# A helical minibinder against FT-interacting protein 7

The target is FT-interacting protein 7 from Pentapetalae, possibly a single domain of it: MNSTRSKVYFSPTLHYLRVHVIAAQDLVPSDKSRPPDPIVRVELGNQGRTTRPSSMKTINPEWNEELMYVAWEPFNENIVVSVEDKDEVIGRVLIPLRNVKRRVENAKLPDAQWFGLQKPSLVKDEGGRRKINSLVEFIFDLP

The starting binder has 69 residues: QSPDREEFRAAFAEFLRLNSDNPAQAVELVRDVVEFYRAQGLDGDAIVRKVLAFLRRNLRYLRRRRRRQ

Backbone model:
Amino acid sequence: MNSTRSKVYFSPTLHYLRVHVIAAQDLVPSDKSRPPDPIVRVELGNQGRTTRPSSMKTINPEWNEELMYVAWEPFNENIVVSVEDKDEVIGRVLIPLRNVKRRVENAKLPDAQWFGLQKPSLVKDEGGRRKINSLVEFIFDLP
Amino acid sequence: QSPDREEFRAAFAEFLRLNSDNPAQAVELVRDVVEFYRAQGLDGDAIVRKVLAFLRRNLRYLRRRRRRQ
């Protein structure tokens, strides 16, 4: 008796990833003659969402905004975080979705965590010039 | 069937109420879940059940967060 029993791979349980975008610290503006007007773009596969601008133009913004994504196993994608100032990326970090700890039902919410940003460069050598001290604070909640 | 759709409607309405700060993203998320299952070939009744399950999981989190405010 031959049957095609592949529904596990074709109809996975969907999970929702919640990305609480809290704050950033010590951003390097795209134009140093003025305060940045930053937003955060968070992409998971083809799902891209952004925060609204913060209430203040500052290098230490707060957004306190939740972004929601659909995810499914085997969680092979990266969460791509880009901090943008007037359409220019001023910091980026890639966070593998498989590194996000799953939250079992009824568990407490995950703690907030700071992540170091890197500045994308088209220049070949990244020495000390590519390093930036900017940080971004997130909660990643994957139930 | 009809009970699942009634439960879906109620769950979706509550989801929107609890996401009143960004209802457009809440609608977009639910649309993405529907489209995922539609692309897998599920029929309308099966989609409703799957989306309802997804909403119920999300609603537990949202209700708990709201109580802390």

The target site combines a strand surface, bearing Tyr16, Arg49, Met68 and Val70, with loops bearing Ser11, Pro12, Leu14 and Trp72. The binder meets it mainly through its second and third helices. All structures and binding outcomes here are computational predictions, not measurements. Substitutions are always in the binder, and each variant is built on the current lead, initially the starting sequence.

## The surface around target Met68

Asn19Leu + Ala26Gly likely leaves complex formation unaffected. Leucine rests against target Met68 as asparagine did, while glycine gives up only a glancing contact with it. The lead is unchanged.

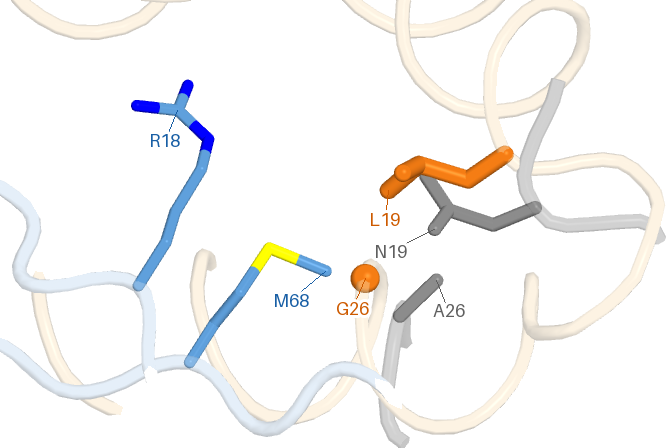
Asn19Leu + Ala26Gly near target Arg18 and Met68, with old side chains gray, new ones orange and target residues blue. Throughout, dashed lines are the polar contacts of just the one model drawn; a bond that most other predictions lack is treated as absent in the text.

With Leu29Tyr + Phe36Tyr + Arg65Tyr, predicted association is disfavored relative to the current lead. Binder Leu29 and Phe36 cover largely nonpolar patches, and Arg65 pairs with target Glu66. The variant cannot be placed reliably, so no single tyrosine can be blamed.

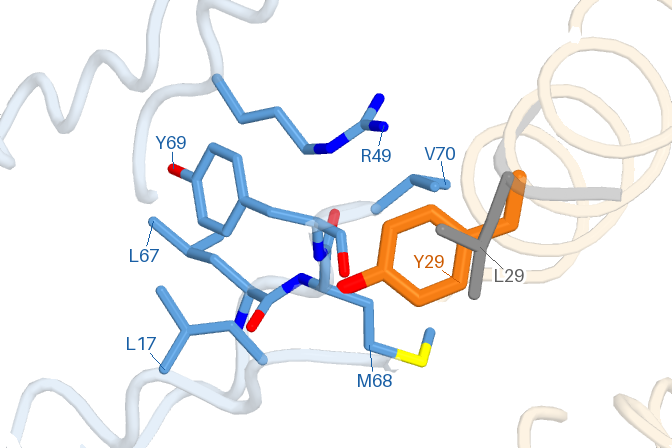
Leu29Tyr overlaid on the earlier pose, beside target Met68, Tyr69 and Val70.

## The charged borders

Arg60Met + Arg65Met is likely a wash. Salt bridges to target Glu105 and Glu66 disappear, but binder Met65 lies against target Arg18 and Leu109. Removing the like-charge encounter with Arg18 may offset the losses.

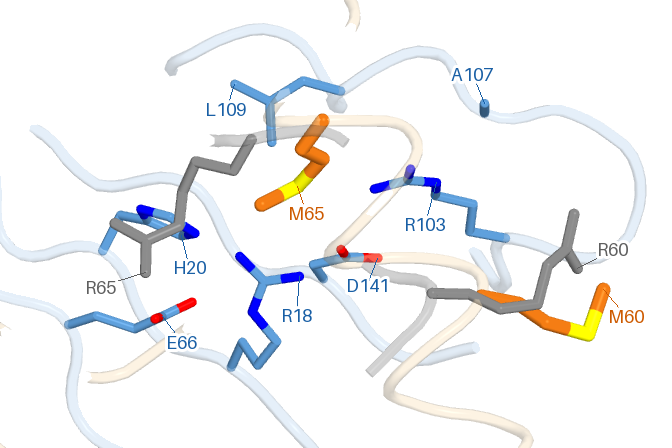
Arg60Met + Arg65Met near target Arg18, Glu66 and Leu109.

Glu28Ile + Asp32Glu + Tyr37Phe likely makes little difference to complex formation. Isoleucine replaces a salt bridge to target Arg49 with nonpolar contact, while binder Glu32 keeps its own bridge. Phenylalanine meets target Leu14 as tyrosine did. Neither of these variants is retained.

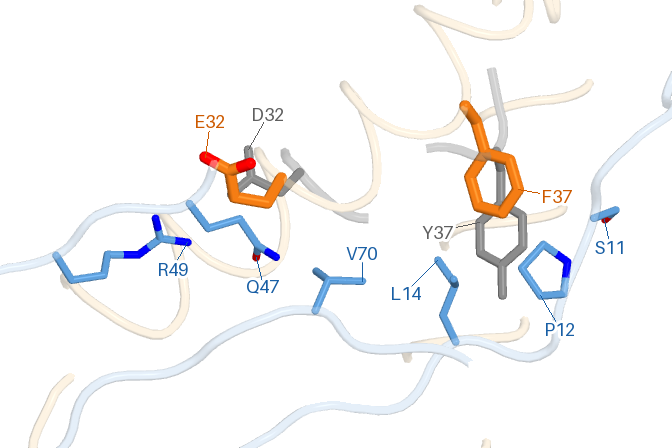
Asp32Glu + Tyr37Phe near target Leu14 and Arg49.

## The central strands and their margins

For Leu29Phe + Lys50Glu, predicted association is favored over the current lead. The ring keeps leucine's contacts with target Met68, Tyr69 and Val70 and also reaches Tyr16, while binder Glu50 has no steady partner. Fuller coverage of the strands is a plausible cause, though the charge reversal may contribute. This becomes the current lead.

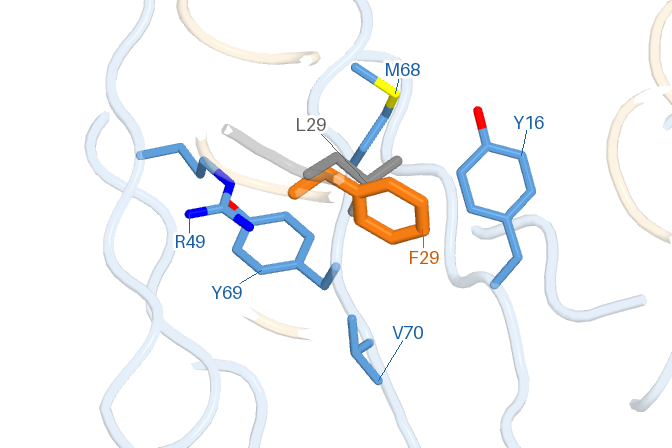
Leu29Phe among target Tyr16, Met68, Tyr69 and Val70.

Arg57Lys + Tyr61Met is likely neutral. Lysine loses arginine's hydrogen bond to the backbone of target Leu14. Methionine forfeits tyrosine's bonds to target Arg103 and Asp141 but still touches Tyr16 and Pro143. These polar links appear dispensable, and the lead stands.

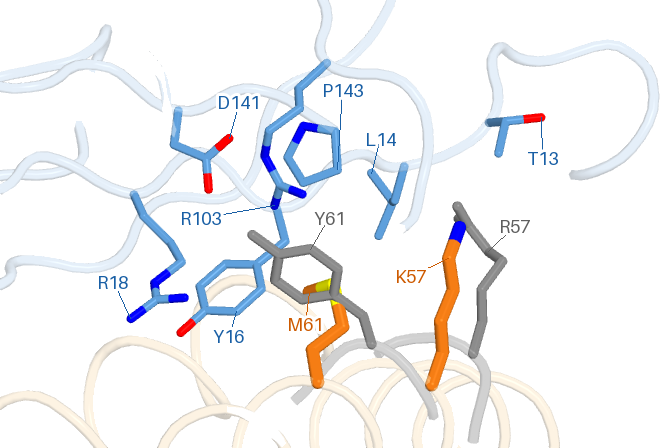
Arg57Lys + Tyr61Met near target Leu14, Tyr16, Arg103 and Asp141.

Gln25Phe + Leu62Gln likely disfavors complex formation. Binder Gln25 hydrogen-bonds to the backbone of target Glu66 and Met68, which a phenyl ring cannot do. That loss may outweigh the closer contact of binder Gln62 with target Arg18.

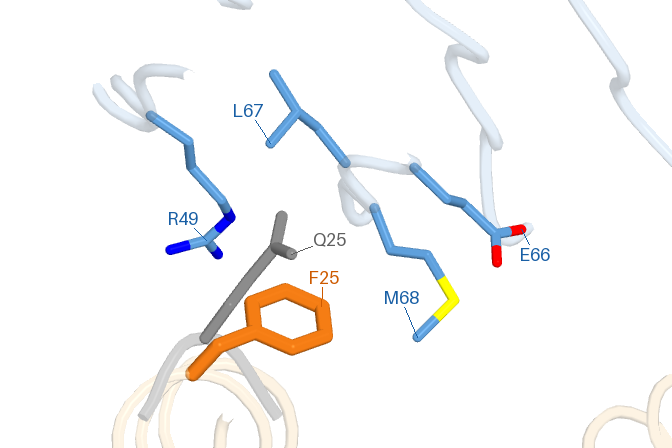
Gln25Phe beside target Arg49, Glu66 and Met68.

The binder carrying Phe36Val + Asn58Leu + Leu62Met is predicted to associate less readily than the current lead. The original residues touch, respectively, the target's Pro12, Leu14 and Trp72 patch, Tyr16 and, faintly, Arg18. No dependable binding geometry emerges, leaving the cause unresolved.

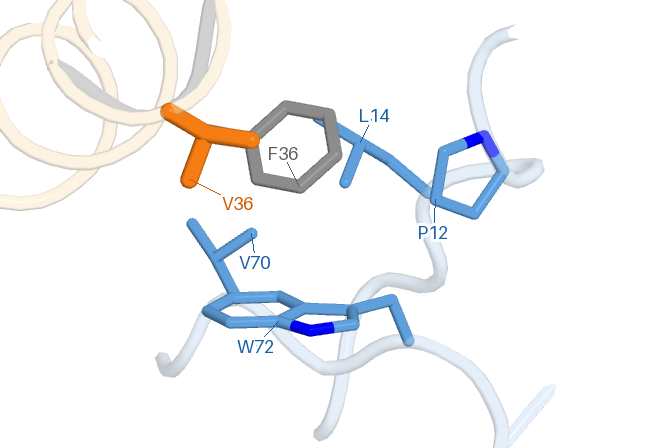
Phe36Val overlaid on the earlier pose, near target Pro12, Leu14 and Trp72.

Glu50Ile + Arg57Lys + Arg64Glu is likely a major setback, and its placement is uncertain. Binder Arg64 pairs with target Glu105, which glutamate would repel. Since Arg57Lys is tolerated in an earlier variant, suspicion falls on this reversal or on losing binder Glu50.

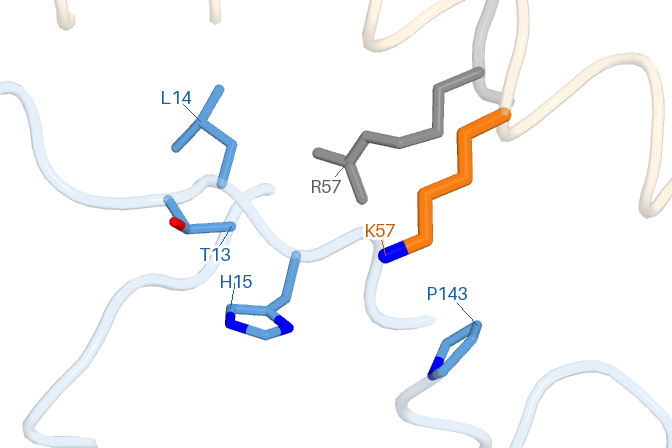
Arg57Lys near target Thr13, Leu14 and His15.

## Around target Arg49

Ala13Gln + Asp32Ser likely leaves complex formation unaffected and is not retained. Binder position 13 stays outside the interface. Serine still touches target Gln47 and replaces the salt bridge to Arg49 with a hydrogen bond, apparently an adequate substitute.

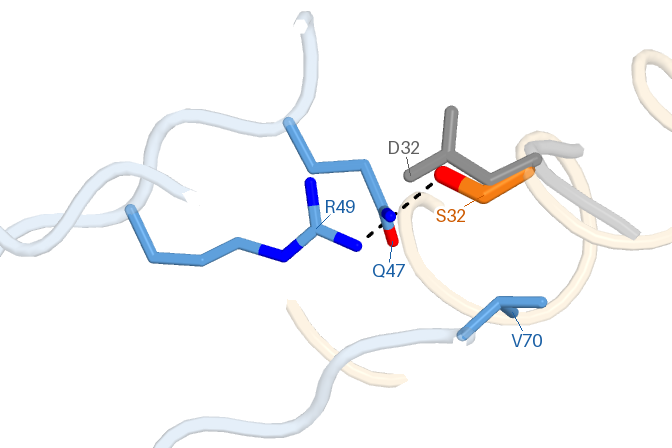
Asp32Ser beside target Gln47 and Arg49.

For Phe15Tyr + Glu28Gln, modelled association is disfavored relative to the current lead. Neutral glutamine only grazes target Arg49, and binder Tyr15 remains marginal. The binder shifts, parting its Gln25 from target Met68. Because Glu28Ile is tolerated alongside Asp32Glu, lost charge may not be the whole explanation.

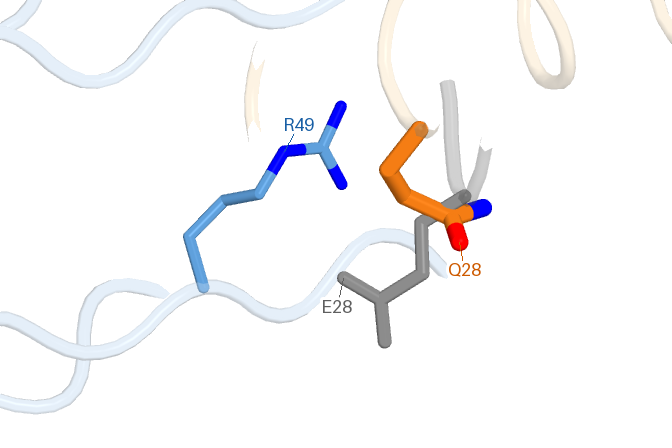
Glu28Gln beside target Arg49.

Glu28Ala + Asp32Gln + Leu42Ile is likely a setback. Binder Gln32 hydrogen-bonds to target Gln47 and Arg49, Ala28 loses contact, and Ile42 is peripheral. Both acids facing Arg49 are gone, suggesting that at least one is worth keeping.

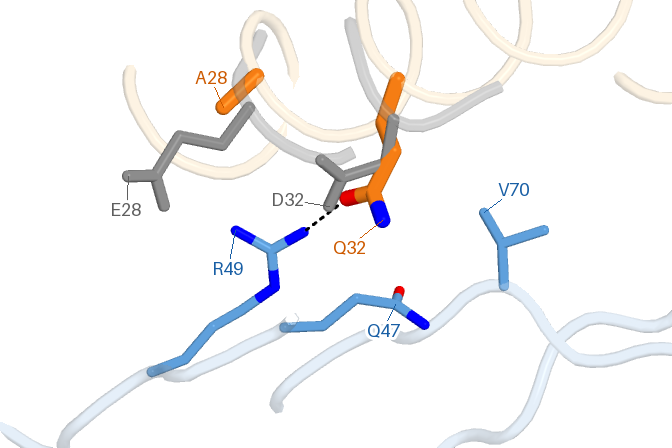
Glu28Ala + Asp32Gln near target Gln47 and Arg49.

## The target's Leu14 loop and adjoining strands

Val33Ala + Phe36Val likely strongly favors complex formation. Binder Ala33 remains a marginal contact, and Val36 keeps target Leu14 and Trp72 while releasing Pro12. Binder Tyr37 now lies against target Ser11 and Pro12 and hydrogen-bonds to the Pro12 backbone. Reduced bulk may let the helix settle against the loop, although Phe36Val fares poorly with its earlier companions. Both substitutions enter the current lead.

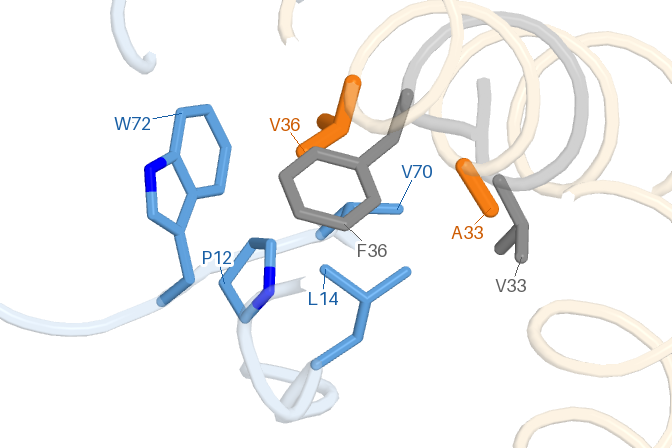
Val33Ala + Phe36Val against target Pro12, Leu14, Val70 and Trp72.

With Gln25Glu + Phe54Ala + Arg57Lys, predicted association falls far below that of the current lead, and no reliable arrangement is found. Alanine removes a ring spanning target Leu14, His15, Tyr16 and Val70. Glutamate, unlike glutamine, cannot donate a side-chain hydrogen bond to the target backbone. Either change could be costly.

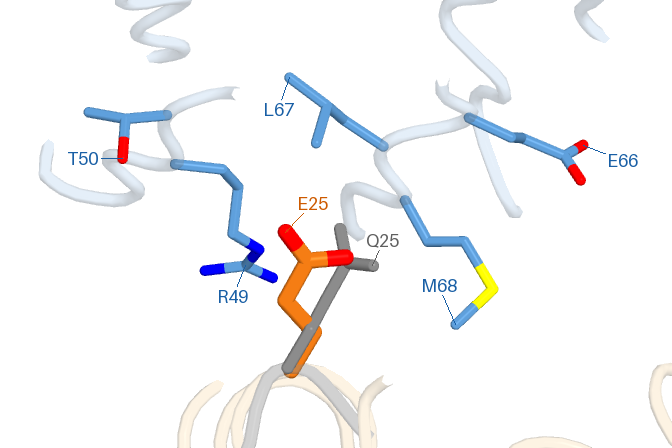
Gln25Glu overlaid on the earlier pose, near target Arg49, Glu66 and Met68.

Asn19Phe + Phe29Tyr + Tyr37His is likely an improvement. Binder Phe19 makes fuller contact with target Met68, and Tyr29 keeps Met68, Tyr69 and Val70 but leaves Tyr16. Binder His37 stays on target Leu14 and hydrogen-bonds to Ser11 instead of Pro12. The credit cannot be divided, and all three enter the current lead.

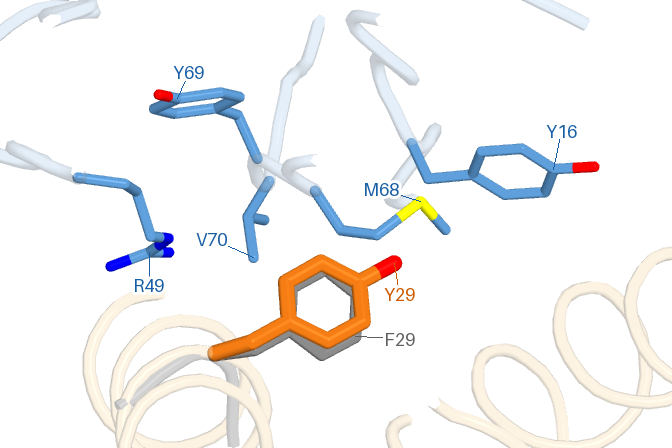
Phe29Tyr among target Tyr16, Met68, Tyr69 and Val70.

Asp32Asn + Arg49Glu likely strongly disfavors complex formation, with no trustworthy pose. Asparagine cannot maintain the salt bridge to target Arg49, while the binder's own Arg49 has no steady target contact. Given the earlier tolerance of Ser32, the contacts do not explain so large a loss.

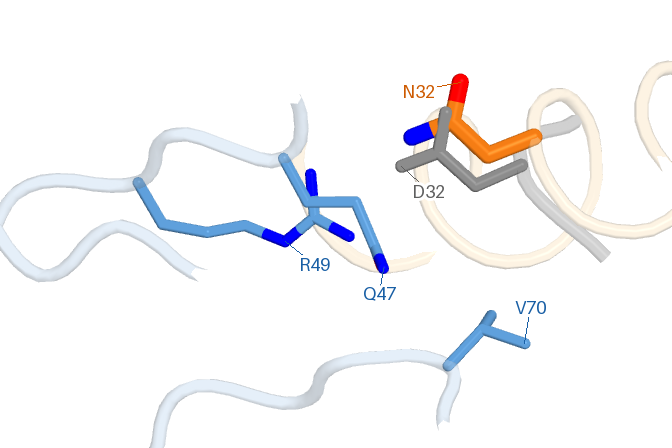
Asp32Asn overlaid on the earlier pose, beside target Gln47 and Arg49.

For Asp21Glu + Phe54Tyr, association is predicted to be far less favorable than for the current lead. Binder Asp21 only brushes target Arg52, whereas Phe54 sits centrally. An added hydroxyl may fit poorly near target Leu14 and Val70, but the complex is too uncertain to confirm this.

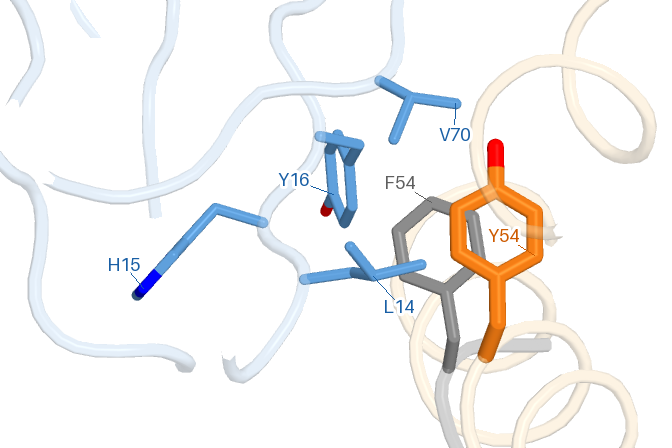
Phe54Tyr overlaid on the earlier pose, among target Leu14, His15, Tyr16 and Val70.

Tyr29Arg + Phe54Asp + Arg65Asn is likely a severe setback, again without a credible placement. Two central rings become charged, and the salt bridge to target Glu66 is removed. Burying charge against the nonpolar center is probably expensive.

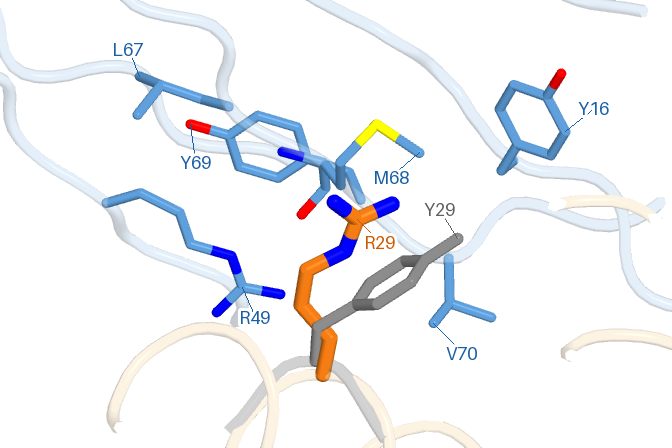
Tyr29Arg overlaid on the earlier pose, near target Met68, Tyr69 and Val70.

Tyr29Phe + Val36Phe + Glu50Lys likely strongly disfavors complex formation. Binder Phe29 regains target Tyr16, Phe36 touches the same residues as valine, and Lys50 skims target Tyr9 and Ser11. Binder Tyr61 loses target Glu66, and Arg65 approaches the like-charged target Arg18. Renewed bulk at 36 fits the crowding explanation, though it is not isolated.

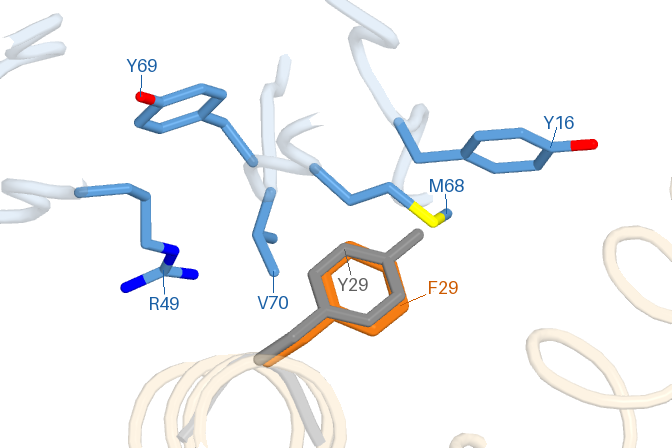
Tyr29Phe among target Tyr16, Met68, Tyr69 and Val70.

## The whole interface

The best design carries Asn19Phe + Leu29Tyr + Val33Ala + Phe36Val + Tyr37His + Lys50Glu. It is predicted to bind far better than the start, with a confidently modelled interface.

Its sequence is: QSPDREEFRAAFAEFLRLFSDNPAQAVEYVRDAVEVHRAQGLDGDAIVREVLAFLRRNLRYLRRRRRRQ

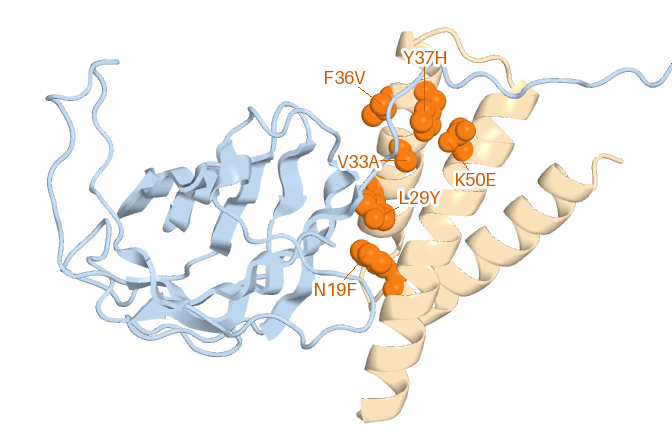
The final complex, with the target pale blue, the binder pale orange and side chains that differ from the start as orange spheres.

The predictions favor an aromatic center: binder Tyr29 or Phe29 over target Met68 and Val70, Phe54 against Leu14 and Tyr16, and Phe19 beside Met68. Every variant replacing Phe54 fares much worse, though always with other substitutions. Toward the target's Leu14 loop, they favor small nonpolar residues at binder 33 and 36, and a hydrogen-bonding ring at 37.

Around that center, they favor binder Gln25 for reaching the target backbone and at least one acid at 28 or 32 facing target Arg49. Binder Glu50 accompanies the better designs without a clear contact to explain it, while positions 57, 60, 61 and 65 tolerate some change. The features to avoid, by inference, are charge at binder 29 or 54, renewed bulk at 33 and 36, and an acid at 64 near target Glu105.